# Designing a helical minibinder against a bacterial DUF3418 domain

A tryptophan is the most distinctive feature of this site. It lies on a helix of the target, a DUF3418 domain-containing protein from bacteria, and offers a binder a broad aromatic surface. Around it the target mixes greasy side chains with charged ones: acidic residues on the same helix, basic residues on a second helix, and a short loop holding a tyrosine between two prolines.

Target sequence: RLEKYSGNPARDAAREADIQELEQMWQEKTDGLVKQGLPVSDDLAAFRWMIEELRVSLFAQELKTPYPVSVKRLLKVWDILNKM

The binder is a 93-residue helical minibinder.

Starting design: SEEEDAILLIQFRALSLVFLAIRGIMPPSEIVDALKELQGQKLPGTIMKFLKKVIKVLSSGSPNIREELKKAKSDFIKALDEEEEEEEEEEDD

Modelled complex:
């Protein structure tokens, strides 16, 4: 079930850092909502699932660009969610 | 624009619903209901076509639903990437 790394440690580290940053942003937002007694919206919950989709796409495929989502698209969506 | 932002959120929501369906996390009937709710808005034809395809697949009772959903998602993402590639390759951010 495990897939091998591409053998490019610097690129893998950068991708891992992007994922961790997205997860941290989501967690901080969600923690703040819980502290205020506010619900996590369906769109915010969907964002968490799409971070996982990105992780699978980046590390389950060889060196190709993620097929379903990208860090750039997730960051665009995040900006929209924070405006709302 | 706000209209473009709303469309991006709908695209995002639709993709997350398909992810949940492929992973078997959410019941198909709940996913269909959510997709039909999204169809109640004015949407670009590309998005509407995607929503209709996913609803059809989830309603079909086919033993190949997962593969059909993956194909529908793949086709949708390809159409979006083709639009983005034309703009993104020129701006080099």
């Amino acid at each position: 079930r495990l897939e091998k790394y591409s053998g490019n440690p610097a690129r893998d580290a950068a991708r891992e850092a992007d994922i961790q940053e997205l997860e941290q942003m989501w967690q901080e937002k969600t923690d703040g909502l819980v502290k205020q007694g506010l619900p996590v919206s369906d769109d915010l919950a969907a964002f968490r699932w799409m971070i996982e989709e990105l992780r699978v796409s980046l590390f389950a495929q060889e060196l190709k660009t993620p097929y379903p989502v990208s860090v750039k698209r997730l960051l665009k969506v995040w900006d929209i969610l924070n405006k709302m | 624009s706000e209209e473009e932002d709303a469309i991006l959120l709908i695209q995002f929501r639709a993709l997350s619903l398909v992810f949940l369906a492929i992973r078997g996390i959410m019941p198909p009937s709940e996913i269909v209901d959510a997709l039909k709710e999204l169809q109640g808005q004015k949407l670009p034809g590309t998005i509407m076509k995607f929503l209709k395809k996913v609803i059809k697949v989830l309603s079909s009772g086919s033993p190949n639903i997962r593969e059909e959903l993956k194909k529908a998602k793949s086709d949708f993402i390809k159409a979006l990437d083709e639009e983005e590639e034309e703009e993104e390759e020129e701006e080099d951010d």

The tryptophan is Trp49. In the starting model, the binder's helix 1 lies along the site. Its Leu8, Leu9 and Phe12 cover greasy target residues from Ala46 to Leu81, while Phe19, Leu20 and Ile25 surround Trp49. Arg13 pairs with the target's Asp42. Helix 4 brings Ile77 to Tyr67 and Pro68, and Asp81 and Glu84 to Arg73.

The structures and effects described here are computed from models, not measured by experiment. Each variant is compared with the parent sequence, meaning the best design so far, and its mutations are carried forward only if it outranks that parent.

## 1. D5E, I77V and L80V

The variant with D5E, I77V and L80V is predicted to bind about as well as the parent sequence, which stays unchanged. Asp5, on helix 1, touches the target's Ile80 and pairs with Lys83, and Glu5 does both as well. On helix 4, Val77 keeps the contacts of Ile77 with Tyr67 and Pro68. Position 80 has no lasting target contact before or after. The likely reason for the flat result is that charge and greasy character are preserved.

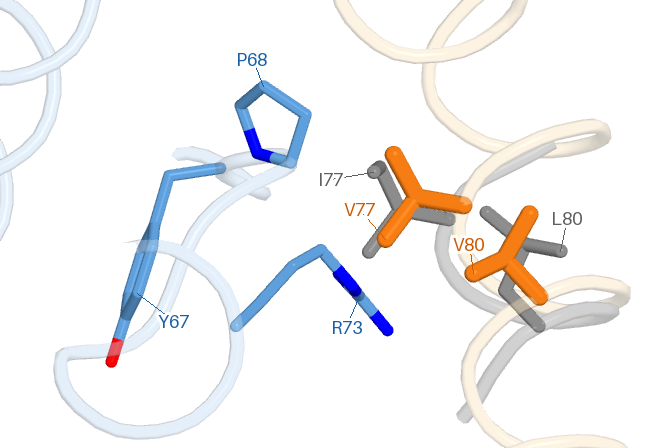
Close-up of I77V and L80V with the target's Tyr67, Pro68 and Arg73; the old side chains are gray, the new ones orange and the target's residues blue. These views use one predicted model apiece and draw its polar contacts as dashes; a bond that most other predictions lack is treated as absent in the text.

## 2. F12Y

F12Y leaves predicted affinity essentially level, so the parent sequence is kept. Phe12 sits mid-helix 1, against the target's Ala46, Phe47, Met50, Leu74 and Val77. Tyr12 holds on to Met50, Leu74 and Val77 but gives up Ala46 and Phe47. The ring remains, which may be why the loss costs so little; the added hydroxyl gains no modelled partner.

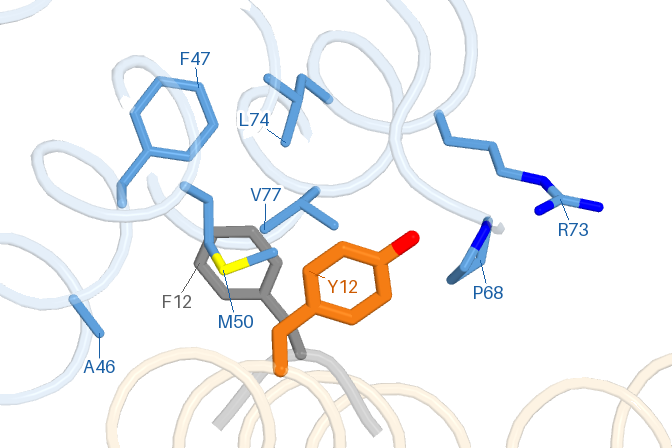
Close-up of F12Y with the target's Ala46, Phe47, Met50, Pro68, Arg73, Leu74 and Val77.

## 3. E88N

With E88N, the variant performs in silico much like the parent sequence, and the mutation is not carried forward. Glu88 lies in the acidic stretch at the end of helix 4. Neither it nor Asn88 keeps a steady contact with the target, so removing this charge probably has little to act on.

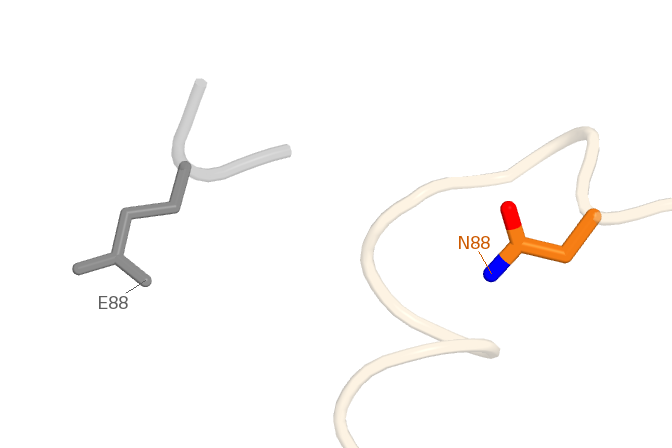
Close-up of E88N, with the old binder laid onto the new pose; no target residue is close enough to be drawn.

## 4. S16L, S74Y and L80H

The variant combining S16L, S74Y and L80H is far less likely to bind, by the model, and the parent sequence stands. Ser16 is a small residue on helix 1, resting against the target's Ala46 and Met50; Ser74 and Leu80, on helix 4, have no settled target contact. The new complex is not modelled reliably enough to read its contacts. A bulkier Leu16 may crowd the helix, but the three mutations arrive together and the blame cannot be assigned.

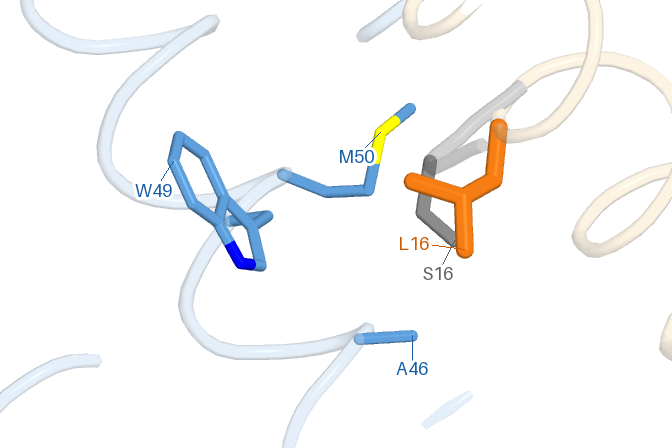
Close-up of S16L with the target's Ala46, Trp49 and Met50.

## 5. R13Y

R13Y is predicted to diminish binding severely, so Arg13 stays in the parent sequence. On helix 1, Arg13 forms a salt bridge with the target's Asp42. Tyrosine carries no positive charge to replace it, and the model no longer places the binder with confidence. Losing a cation beside an acidic patch is the probable cause.

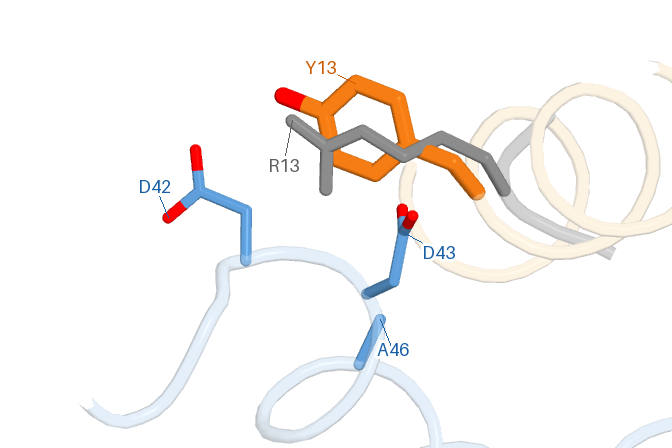
Close-up of R13Y with the target's Asp42, Asp43 and Ala46.

## 6. E88R

Reversing the charge with E88R makes no clear difference to predicted binding, and the parent sequence is retained. Glu88 has no steady partner, whereas Arg88 comes near the target's Lys72, which is also positive. That should be mildly unfavorable, yet the ranking hardly moves, perhaps because the contact is marginal at this end of helix 4.

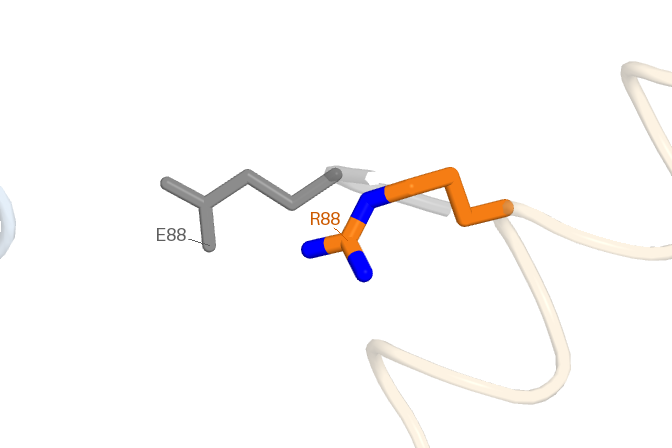
Close-up of E88R, with the old binder laid onto the new pose; no target residue is close enough to be drawn.

## 7. E88D

E88D also ranks level with the parent sequence in silico, and Glu88 remains. Aspartate keeps the negative charge on a shorter side chain, and neither residue holds a lasting contact with the target. Together with the asparagine and arginine variants, this suggests that position 88 has little influence in this parent.

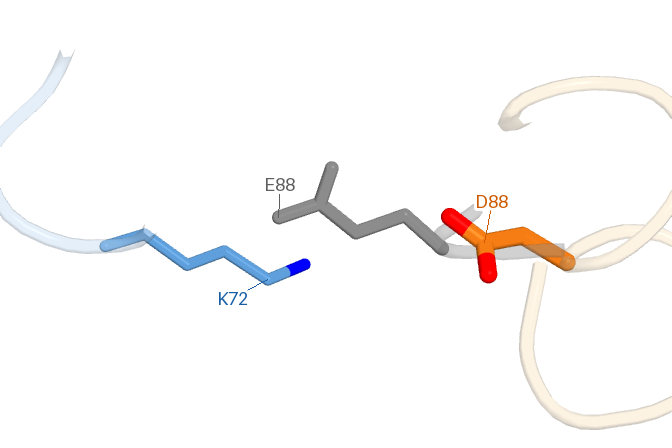
Close-up of E88D, with the old binder laid onto the new pose and the target's Lys72 shown.

## 8. S74G

S74G is predicted to boost binding, and the variant becomes the new parent sequence. Position 74 is on helix 4, where Ser74 has no steady target contact and Gly74 only grazes Tyr67. The visible gains lie elsewhere: the binder's Arg23 reaches the target's Leu63, and its Lys70 touches Leu63 and hydrogen-bonds to the backbone of Glu62. A small shift of the binder could link the two, but the contacts do not prove it.

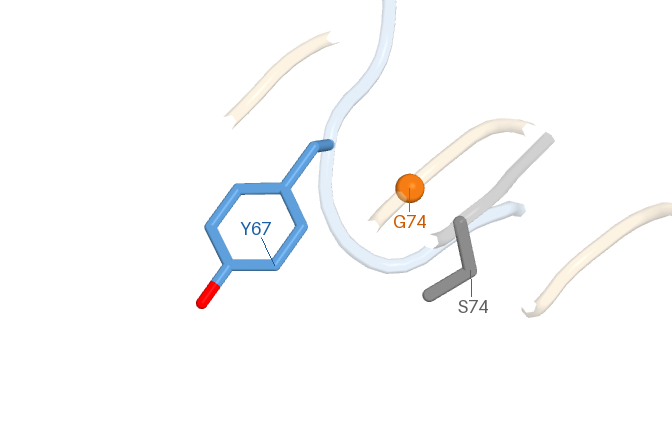
Close-up of S74G with the target's Tyr67.

## 9. D81E

D81E underperforms the parent sequence in silico, so Asp81 is kept. Asp81, on helix 4, forms a salt bridge with the target's Arg73; Glu81 makes no steady contact. Contacts from Leu15 to Met50, Arg23 to Leu63 and Lys70 to Glu62 disappear too. Since the charge is unchanged, the extra length of glutamate is the likely problem.

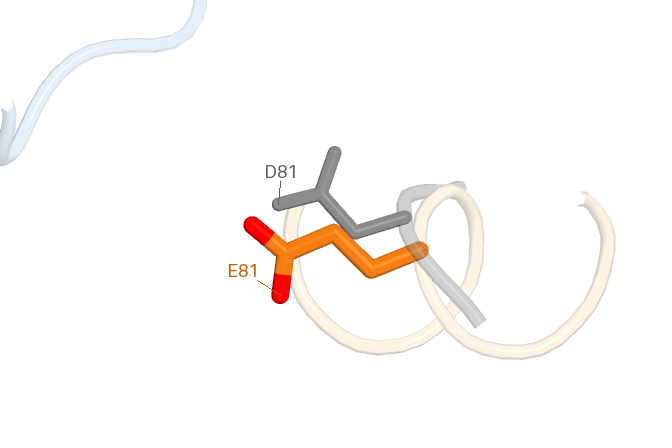
Close-up of D81E, with the old binder laid onto the new pose; no target residue is close enough to be drawn.

## 10. S16L, F19H and D81E

Combining S16L, F19H and D81E makes the variant much less likely to bind, by the model, and none of the three is adopted. In the parent sequence, Ser16 rests on Ala46 and Met50, Phe19 covers Trp49, Glu52 and Glu53, and Asp81 pairs with Arg73. The new pose is too uncertain to interpret. D81E is already unfavorable alone, but how much S16L and F19H add cannot be separated.

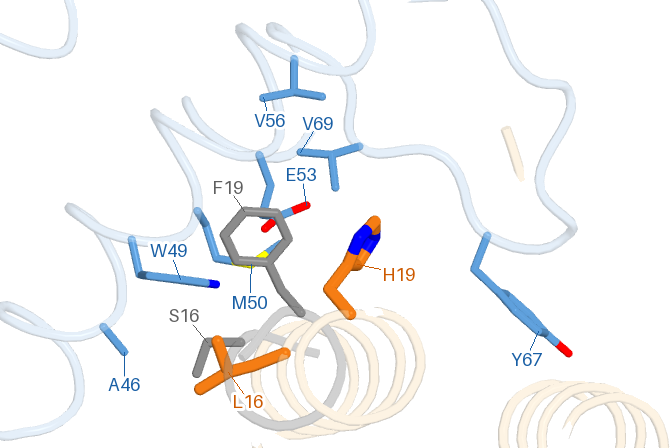
Close-up of F19H and S16L with the target's Ala46, Trp49, Met50, Glu53, Val56, Tyr67 and Val69.

## 11. D81Q

Predicted affinity falls with D81Q, and the parent sequence again keeps Asp81. Gln81 has no negative charge to offer Arg73, and its salt bridge is gone. The same contacts from Leu15, Arg23 and Lys70 vanish as with glutamate. One variant keeps the charge and the other removes it, but both lose the pairing with Arg73, which probably matters here.

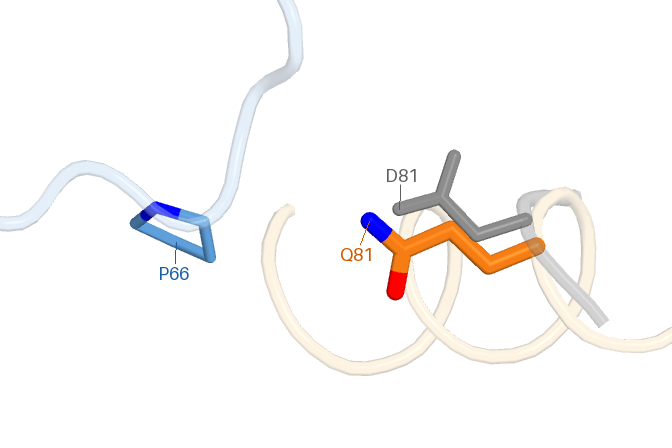
Close-up of D81Q, with the old binder laid onto the new pose and the target's Pro66 shown.

## 12. R13E

R13E is predicted to bind far worse than the parent sequence, which therefore keeps Arg13. In this parent, Arg13 only skims Asp42, Asp43 and Ala46, with no firm salt bridge modelled. Glutamate puts a negative charge beside two aspartates, so repulsion is a reasonable explanation. The model gives no trustworthy pose to confirm it.

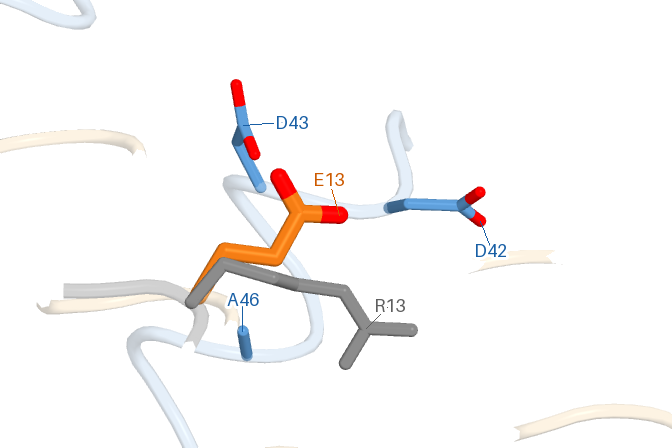
Close-up of R13E with the target's Asp42, Asp43 and Ala46.

## 13. L9V, Q11D and S16Y

The variant carrying L9V, Q11D and S16Y is, by prediction, a far weaker binder, and the parent sequence is unchanged. All three positions are on helix 1. Leu9 covers Asp43, Ile80 and Leu81, Gln11 lightly meets Arg73, and Ser16 rests on Ala46 and Met50. With no dependable pose for the variant, its contacts cannot explain the drop. Tyr16 may be too large for its place, but nothing here isolates that effect.

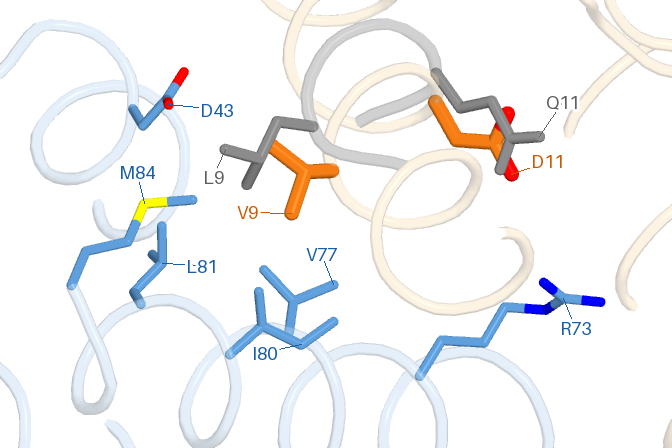
Close-up of L9V and Q11D with the target's Asp43, Arg73, Val77, Ile80, Leu81 and Met84.

## 14. F19V

F19V outperforms the parent sequence in silico and is carried forward. Phe19, on helix 1, lies over Trp49, Glu52 and Glu53; the smaller Val19 touches Met50 and Glu53 instead. Arg23 now covers Trp49, while Phe12 and Arg13 reach Asp43. Some contacts are lost, including Leu15 with Met50 and Ser16 with Ala46. The smaller side chain may make room for Arg23 at the tryptophan.

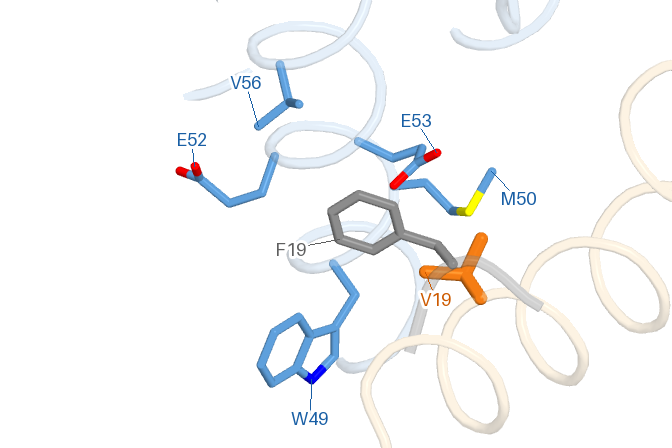
Close-up of F19V with the target's Trp49, Met50, Glu52, Glu53 and Val56.

## 15. L9Y

L9Y is predicted to bind worse, so Leu9 stays in the parent sequence. Leu9 lightly touches Ile80, Leu81 and Met84. Tyr9 makes more contacts, including a hydrogen bond to the target's Asp43, but Arg13 loses its salt bridge with that same aspartate. Giving up a charge pair for a neutral polar contact is a plausible reason for the decline.

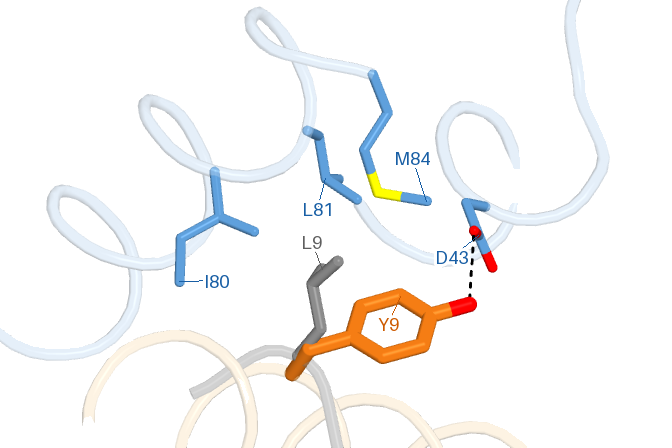
Close-up of L9Y with the target's Asp43, Ile80, Leu81 and Met84.

## 16. V54S, K70R and I77L

With V54S, K70R and I77L together, predicted affinity rises, and all three enter the parent sequence. Position 54, on helix 3, has no steady target contact either way. On helix 4, Arg70 just reaches Pro66, and Leu77 keeps the contacts of Ile77 with Tyr67, Pro68 and Val69. Nearby, Asp81 gains a hydrogen bond to Tyr67. That may help, but the credit cannot be divided among the three mutations.

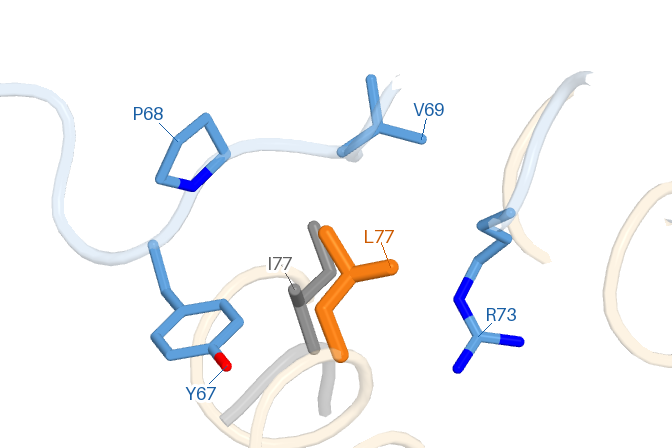
Close-up of I77L with the target's Tyr67, Pro68, Val69 and Arg73.

## 17. L80V

L80V is predicted to diminish binding greatly, and the parent sequence keeps Leu80. In this parent, Leu80 on helix 4 rests against the target's Arg73, which the shorter Val80 scarcely reaches. Asp81 also loses its contacts with Tyr67. The same mutation is tolerated within the first variant, where Leu80 has no steady contact, so its cost seems to depend on the surrounding sequence.

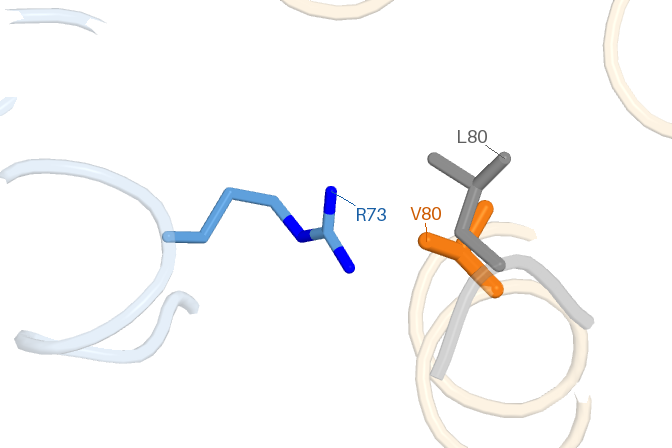
Close-up of L80V with the target's Arg73.

## 18. D5E

D5E is modelled as equal to the parent sequence, so Asp5 remains. Glutamate repeats what aspartate does at the start of helix 1, touching Ile80 and pairing with Lys83. Here the negative charge appears to matter more than the length of the side chain.

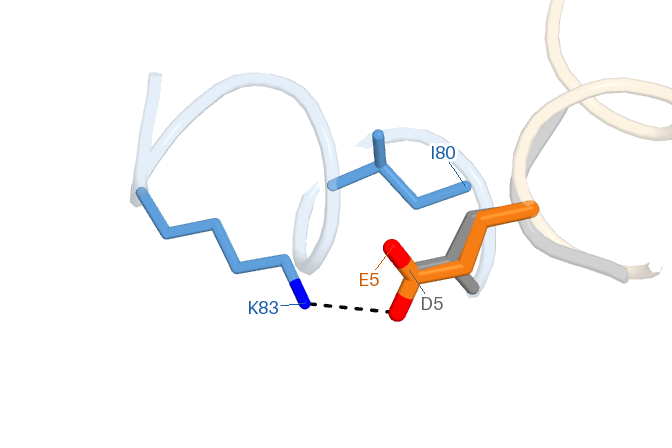
Close-up of D5E with the target's Ile80 and Lys83.

## The best design and what this target wants

The overall best is the parent sequence that stands after the last variant. It carries F19V, V54S, K70R, S74G and I77L, and is predicted to bind far better than the starting design.

Final design: SEEEDAILLIQFRALSLVVLAIRGIMPPSEIVDALKELQGQKLPGTIMKFLKKSIKVLSSGSPNIREELRKAKGDFLKALDEEEEEEEEEEDD

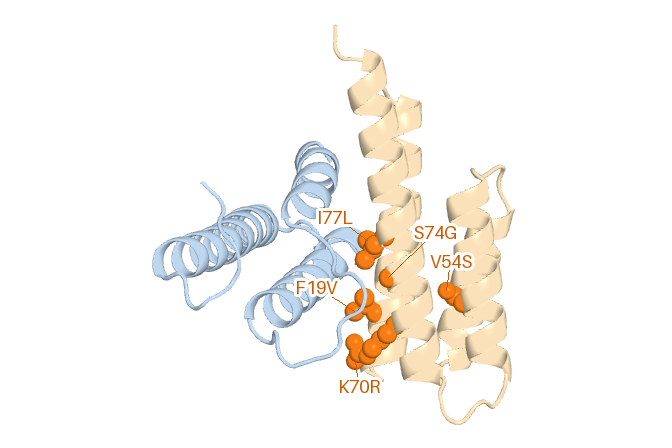
The whole final complex, with the target in pale blue, the binder in pale orange and the side chains that differ from the start as orange spheres.

The predictions favor a binder that matches charges around a greasy core. Position 13 wants a positive side chain facing Asp42 and Asp43: both the neutral tyrosine and the acidic glutamate fare far worse. Position 81 wants aspartate, near Arg73 and Tyr67, since neither glutamate nor glutamine substitutes well. Position 5 accepts either acid opposite Lys83.

For the greasy contacts, leucine is preferred to tyrosine at position 9, and phenylalanine and tyrosine are equivalent at position 12. Valine is favored over phenylalanine at position 19, leaving Trp49 to Leu20, Arg23 and Ile25. Position 77 suits an aliphatic side chain against Tyr67, Pro68 and Val69, though its substitutions are never tested alone. Leucine is the safer choice at position 80 in the final sequence.

Glycine is favored at position 74, for reasons the contacts only partly show. Position 88 tolerates every change tried in the starting design, but Glu88 pairs with Lys72 in the final model, where it is untested. Larger residues at position 16 are best avoided: every variant with one does far worse, though always alongside other mutations.